The target is an HTH domain-containing protein from Chloroflexota bacterium.

Target sequence: MARDTIRAVRLVYLYDLLKQEPQSIRDLALQCGVSNDTITRDLVDLQLAPMCLRLRALDGRWTVAEERDG

Starting nanobody (VHH), numbered sequentially along the chain: QVQLVESGGGLAQAGGSLRLSCAASGRTFSRYIMAWFRQPPGKEREFVAAGSRSGGVAYYADSVKGRFTISRDNAKNTVYLQMNSLKPEDTAVYYCAALNVTSGSILRGFDYWGQGTQVTVSS

The predicted pose of the binder on its target:
């Protein structure tokens, strides 16, 4: 599978993981079979165009930020 | 095992639209990341789009961004590719593919593939 395809699949899978529950970079790396550095770069890319996701971190655990917390 | 069957291909004019469907058989469709690939005449198969298992996000090849949309209906075990603003360069056999990421298999490639559906775009 081409590198661009592997990355595309990983990015959409990271969205699924982050939507399920808050997760650390280490746990995401283990689940995706990549390094922590790779996950760190992916989390940045998820927030940039074209995906433009809003992410937040609390105590080292990442999740998809909801539109507005009440 | 999962079987994938594409449909909806055919002949379109440039600027036109087509909607491809991929029906999946078997249990646990909702656990698979679904993607579309295409193989243009005389070229290698290339990535088109992938969607999250929930359908909440998608990732597209640069050549189709803004024109194609992947979507899924987990109740119907079906994934779709809406193709708008078609160009002759979109002429290809389009394949649906499924990946079970719980096997740690992202690096090994997609587990299941359909037989493909032909899309031909005339100028």
């Amino acid at each position: 599978m081409a590198r661009d395809t592997i990355r595309a699949v990983r990015l959409v899978y990271l969205y699924d993981l982050l939507k399920q529950e808050p997760q650390s970079i280490r746990d995401l790396a283990l689940q995706c079979g990549v390094s922590n550095d790779t996950i760190t770069r992916d989390l940045v890319d998820l927030q940039l165009a074209p995906m433009c996701l809003r992410l937040r971190a609390l105590d080292g655990r990442w999740t998809v930020a909801e539109e507005r917390d009440g | 095992q999962v079987q994938l069957v594409e449909s909806g291909g055919g002949l379109a004019q440039a600027g036109g639209s087509l909607r491809l469907s991929c029906a999946a058989s078997g249990r646990t469709f909702s656990r698979y990341i679904m993607a579309w690939f295409r193989q243009p005449p005389g070229k290698e198969r290339e990535f088109v789009a992938a969607g999250s298992r929930s359908g909440g996000v998608a990732y597209y090849a640069d050549s189709v961004k803004g024109r194609f949309t992947i979507s899924r209906d987990n109740a119907k075990n079906t994934v779709y590719l809406q193709m708008n603003s078609l160009k002759p360069e979109d002429t290809a056999v389009y394949y649906c593919a499924a990946l079970n990421v719980t096997s740690g298999s992202i690096l090994r490639g997609f587990d299941y593939w359909g037989q493909g559906t032909q899309v031909t775009v005339s100028s």

All structures and binding outcomes here are predicted rather than measured.

Problem: Is predicted binding lost with S103→K in the binder's CDR3?

Solution: No, it is essentially preserved. S103 has no steady contact with the target, and the longer lysine only grazes target L30 and Q31, which is probably too little to matter. The starting design remains the template, the best design so far and the one on which the next mutant is built.

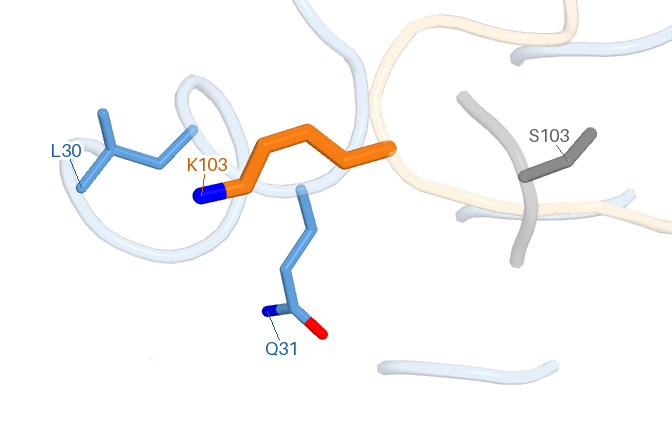
S103→K near target L30 and Q31, with the old binder laid onto the new pose, the old side chain gray, the new one orange and target residues blue. Here and below, any dashes link polar atoms that lie close in one sampled model; the text follows the consensus of the predictions, so the two can differ.

Problem: If we introduce S52→W in CDR2, should we expect the binder to improve?

Solution: No, expect a steep decline. The small serine rests against target V12 and Y15, whereas the tryptophan mutant cannot be placed on the target with confidence. A likely reason is that the space beside this target helix is too tight for an indole ring. S52 stays.

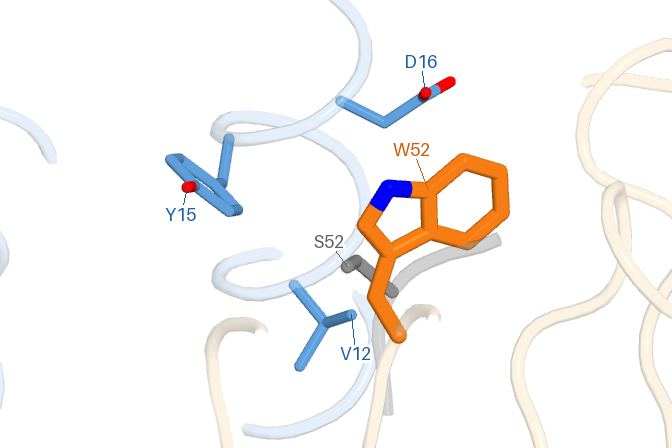
S52→W with target V12, Y15 and D16.

Problem: Indicate whether G51→I in CDR2 raises, lowers, or preserves predicted binding to the target.

Solution: It raises it. Both glycine and isoleucine only brush target V12, and the contacts change elsewhere. Binder F47 gains packing against target V9 and binder Y59 against target V12, while binder R53 trades its salt bridge with target D16 for a hydrogen bond to target Q20. Binder I33 and S52 lose their packing with target V9 and V12, respectively. Replacing a flexible glycine may steady CDR2 and shift how the binder sits. This mutant becomes the template.

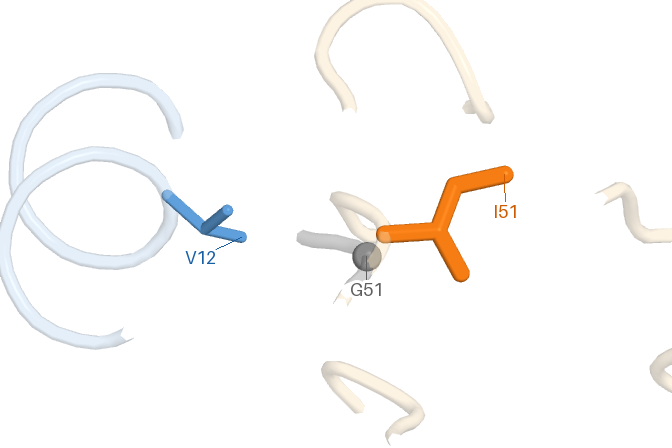
G51→I with target V12.

Problem: Does Y59→W in CDR2 improve complementarity at the interface?

Solution: No, modelled binding is far worse. The tyrosine lies across a hydrophobic patch of target A8, L11, V12, L46 and M51. Tryptophan keeps three of these and adds target P50, but gives up V12 and L46. The larger ring seems to fit the helical surface less well, and more contact with the adjacent loop does not appear to compensate. Y59 is retained.

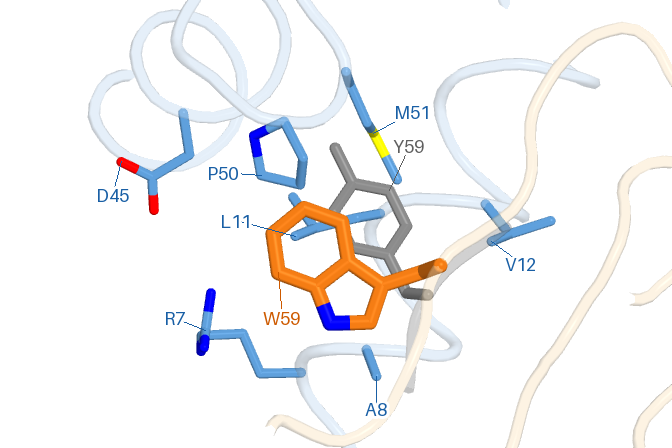
Y59→W with target residues including A8, L11, V12, P50 and M51.

Problem: Give a verdict on I51→F in CDR2: tighter, looser, or the same predicted binding?

Solution: Much looser. Phenylalanine, like isoleucine, hardly reaches target V12. Binder S52 regains V12, and binder R53 recovers its salt bridge with target D16 and meets target Y13. However, binder F47 loses target V9, and binder Y59 loses target V12 and L46. This partly reverses the earlier shift, suggesting that position 51 acts through its fit within the binder and that bulk alone is not enough. The template keeps I51.

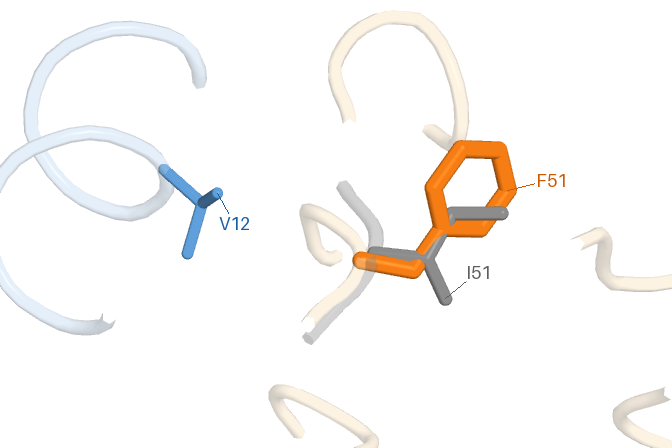
I51→F with target V12.

Problem: Is predicted binding lost with F110→L in CDR3?

Solution: Yes, it declines sharply. The phenylalanine sits against V9 in the target helix, while leucine touches M1 at the target's N-terminus instead. Binder I33 and S52 regain target V9 and V12, and the salt bridge to target D16 returns, but binder F47 loses V9 and binder Y59 again loses target V12 and L46. The aromatic ring may be needed to reach V9 and seat the binder, and F110 stays.

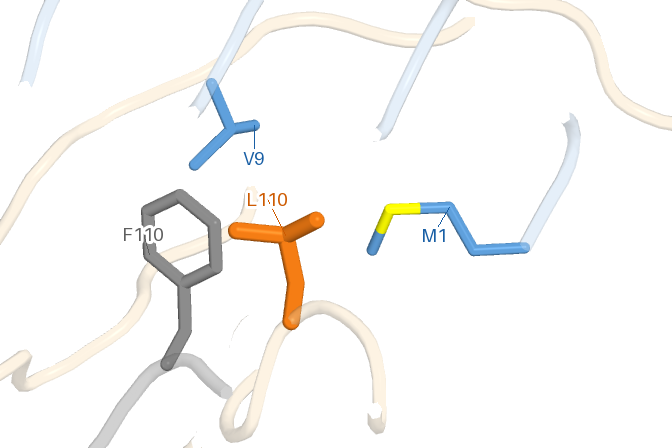
F110→L with target M1 and V9.

Problem: If we introduce I106→L in CDR3, should we expect the binder to improve?

Solution: No, expect a decline. Isoleucine covers target V9, R10 and Y13, and leucine keeps the last two but exchanges V9 for target C32. Binder V101 picks up target L17, while binder Y59 loses target L46. Since the two side chains are the same size, the difference probably lies in where they branch. I106 is kept.

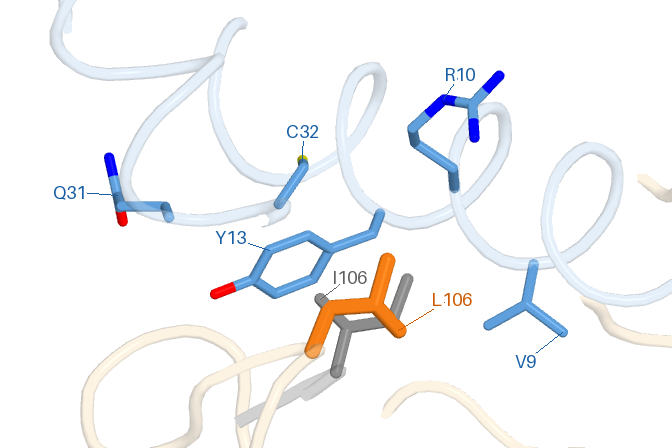
I106→L with target V9, R10, Y13, Q31 and C32.

Problem: Indicate whether I33→L in CDR1 raises, lowers, or preserves computed binding.

Solution: It raises it. Both side chains lie against target V12 and Y13, so the contacts do not explain the gain. Leucine branches farther from the backbone and may settle more comfortably on the same hydrophobic surface. The substitution joins I51 in the template.

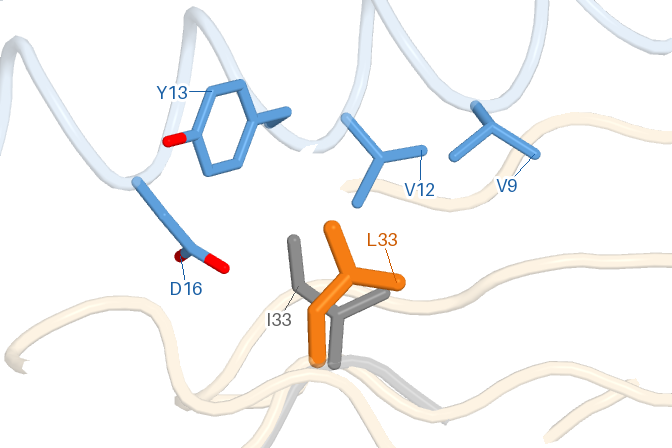
I33→L with target V9, V12, Y13 and D16.

Problem: With binder L33 in place, does Y59→W improve complementarity with the target?

Solution: No, predicted binding worsens. Tryptophan again holds target A8, L11 and M51 and trades V12 and L46 for P50. This time binder V57 also loses target V12. A similar result on two templates suggests that the patch suits the shape of tyrosine, which remains in place.

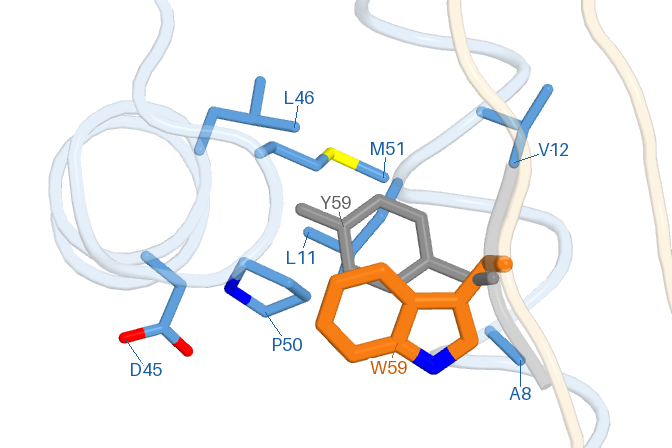
Y59→W with target residues including A8, L11, V12, L46, P50 and M51.

Problem: Give a verdict on L33→Y in CDR1: is binding expected to be tighter, looser, or the same?

Solution: Far looser. Leucine nestles against target V12 and Y13, but with tyrosine no reliable bound arrangement emerges. The site accepts both isoleucine and leucine, so the long, rigid ring with its polar tip is plausibly more than it can hold. The template keeps L33.

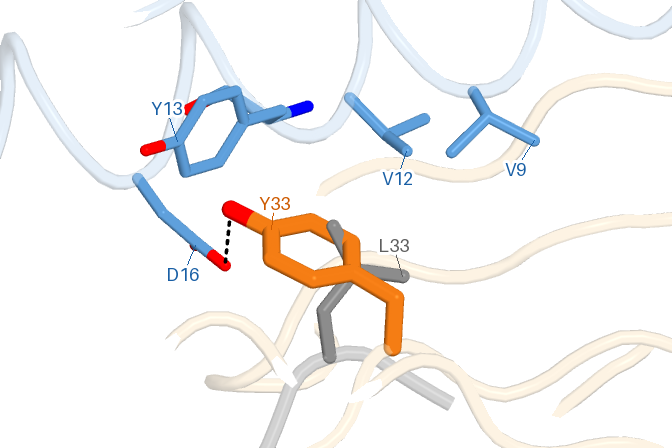
L33→Y with target V9, V12, Y13 and D16.

Problem: Is modelled binding lost with I106→V in CDR3?

Solution: Yes, it declines. Valine retains target V9 and Y13 but swaps R10 for C32. The backbone of binder G104 gains a hydrogen bond to target Y13, and binder V101 and L107 reach target L17 and G33, respectively. Meanwhile binder V57 and Y59 both lose target V12, and Y59 also loses target L46. Of the three side chains tried here, only isoleucine spans target V9, R10 and Y13 together, which may be its advantage. I106 stays.

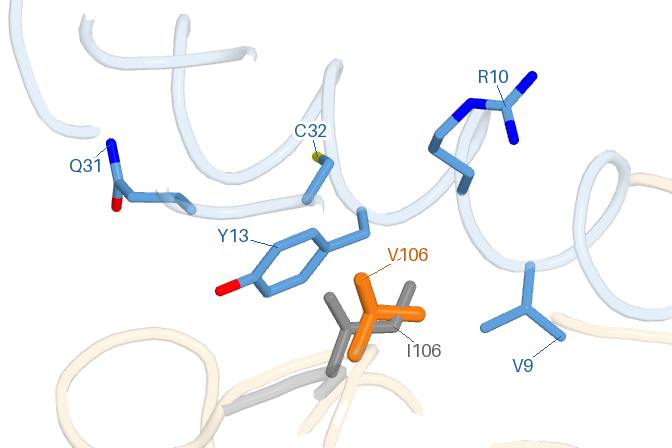
I106→V with target V9, R10, Y13, Q31 and C32.

Problem: If we introduce L107→V in CDR3, should we expect the binder to improve?

Solution: No, expect weaker binding. Either residue touches target C32, and in the mutant binder I106 does too. The losses are in CDR2, where V57 parts from target V12 and Y59 from target V12 and L46. Perhaps the binder tilts to keep the shorter side chain in contact. L107 is retained.

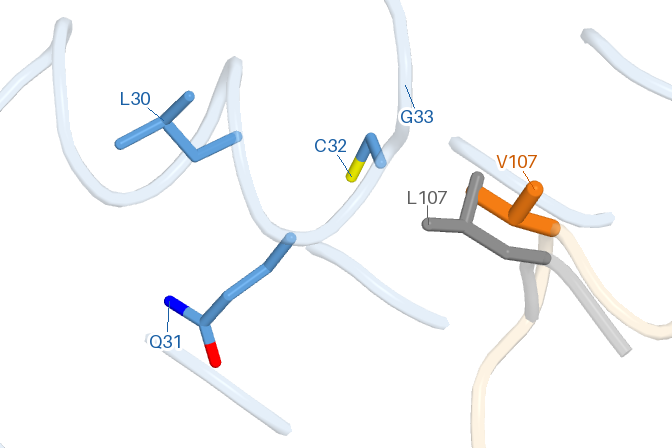
L107→V with target L30, Q31, C32 and G33.

Problem: Indicate whether L107→W raises, lowers, or preserves predicted binding.

Solution: It lowers it greatly. Tryptophan keeps leucine's contact with target C32 and extends to G33. Binder Y59 gains a hydrogen bond to target R7 but comes away from target V12 and L46. A smaller and a larger residue at 107 thus disturb the same packing, which suggests that leucine's size lets CDR2 and CDR3 engage together. The template is unchanged.

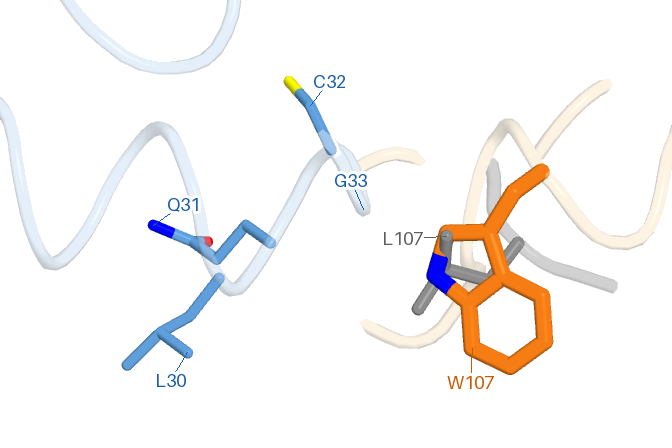
L107→W with target L30, Q31, C32 and G33.

Problem: Does R53→K in CDR2 improve complementarity at the interface?

Solution: No, computed binding worsens. Lysine preserves the positive charge, the packing and backbone hydrogen bond with target D16, and the hydrogen bond to target Q20, and it even adds packing against Q20. These local contacts do not account for the decline. Farther off, binder L107 gains target G33, while binder V57 loses target V12 and binder Y59 loses target V12 and L46, which may be the real cost. R53 stays.

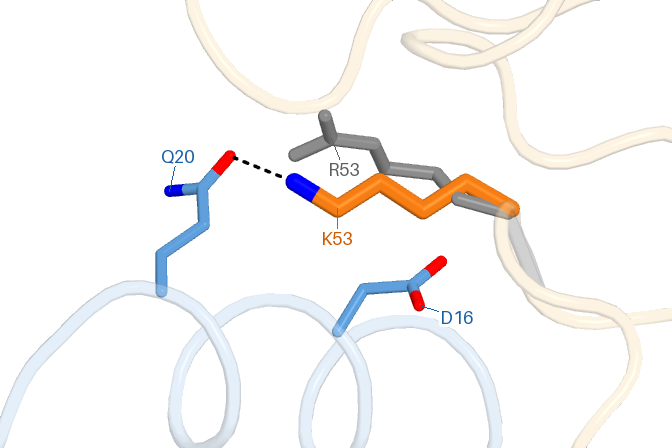
R53→K with target D16 and Q20.

Problem: Give a verdict on G56→W in CDR2: tighter, looser, or the same predicted binding?

Solution: Tighter. Glycine only skims target Y15 and M51, whereas tryptophan packs against Y15, with no contacts lost elsewhere in the binder. There appears to be room here for a large ring to cover the target's aromatic side chain without displacing its neighbours. W56 is carried forward in the template with L33 and I51.

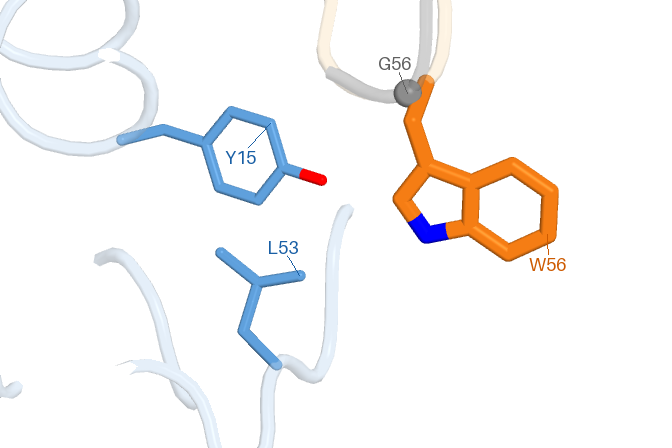
G56→W with target Y15 and L53.

Problem: Is predicted binding lost with T102→I in CDR3?

Solution: No, it stays about the same. Threonine forms a hydrogen bond with target Q20, while isoleucine, which has no hydroxyl, makes only glancing contact. The bond seems to contribute little, possibly because water competes for it or because binder R53 also bonds to Q20. With no clear gain, the template keeps T102.

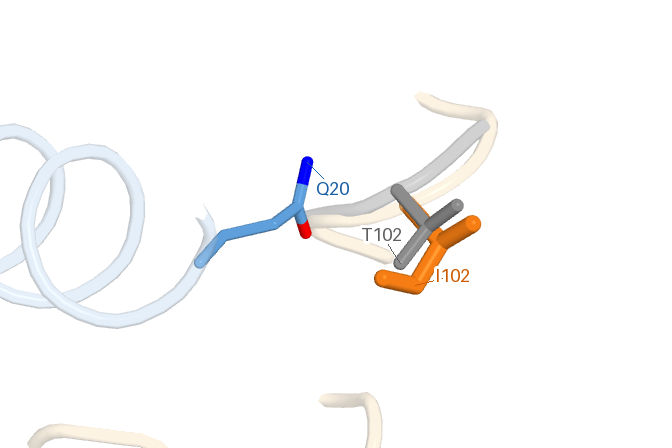
T102→I with target Q20.

Problem: If we introduce S52→E in CDR2, should we expect the binder to improve?

Solution: No, expect a large decline. In the template, serine sits against target Y15, and the glutamate mutant yields no dependable model of the complex. Glutamate is longer and brings a negative charge toward target D16. Repulsion could contribute, but crowding would explain both this result and the earlier one with tryptophan. S52 is kept.

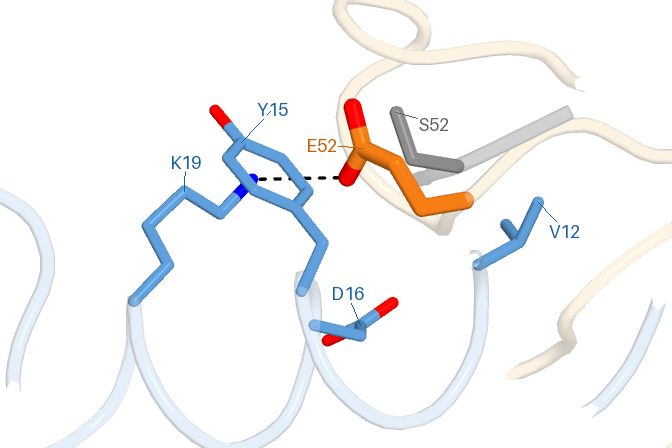
S52→E with target V12, Y15, D16 and K19.

Problem: Indicate whether S52→W raises, lowers, or preserves predicted binding now that the template carries L33, I51 and W56.

Solution: It lowers it severely. In place of serine's packing with target Y15, there is once more no trustworthy bound structure. The accepted substitutions apparently have not opened any room at this position, and the template stands.

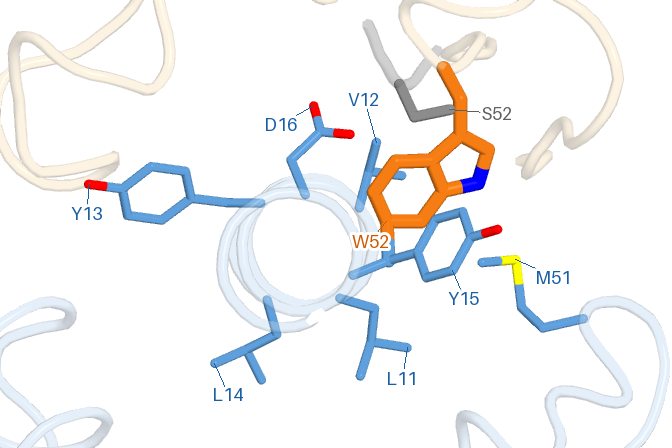
S52→W with target residues including L11, V12, Y15, D16 and M51.

The best design overall is I33→L/G51→I/G56→W, which has a confidently modelled interface and is predicted to bind far better than the starting nanobody.

Final sequence: QVQLVESGGGLAQAGGSLRLSCAASGRTFSRYLMAWFRQPPGKEREFVAAISRSGWVAYYADSVKGRFTISRDNAKNTVYLQMNSLKPEDTAVYYCAALNVTSGSILRGFDYWGQGTQVTVSS

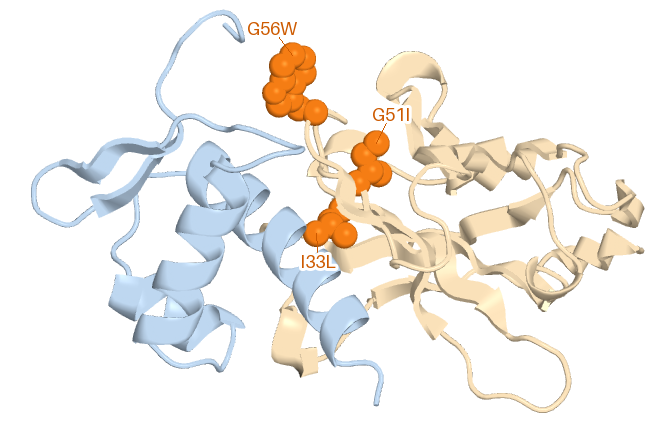
The whole final complex, with the target pale blue, the binder pale orange and the side chains of I33→L/G51→I/G56→W as orange spheres.

Against this target, the predictions favor closely fitted hydrophobic packing along the helix that carries target A8, V9, V12, Y13 and Y15. In the binder's CDR2, that means tyrosine at 59 across target A8, L11, V12, L46 and M51, and tryptophan at 56 against target Y15. Position 52 does best as a small serine, and 51 as isoleucine, which seems to help indirectly. CDR1 favors leucine at 33 against target V12 and Y13. CDR3 favors isoleucine at 106 across target V9, R10 and Y13, leucine at 107 beside target Q31 and C32, and phenylalanine at 110 on target V9. Binder F47, A50, V57, L99 and V101 add further packing, though no mutant tests them. Among the polar contacts, arginine is preferred to lysine at binder position 53, facing target D16 and Q20, while the hydrogen bond from binder T102 appears dispensable.

The predictions disfavor tryptophan or glutamate at binder position 52, the aromatic replacements tried at 33, 51, 59 and 107, and even conservative substitutions at 106, 107 and 110. A large ring helps only at 56, where there seems to be space for it. Many of the poorer mutants gain new contacts while binder Y59 loses target L46, usually along with V12, so the predictions favor adding contact only where that packing survives.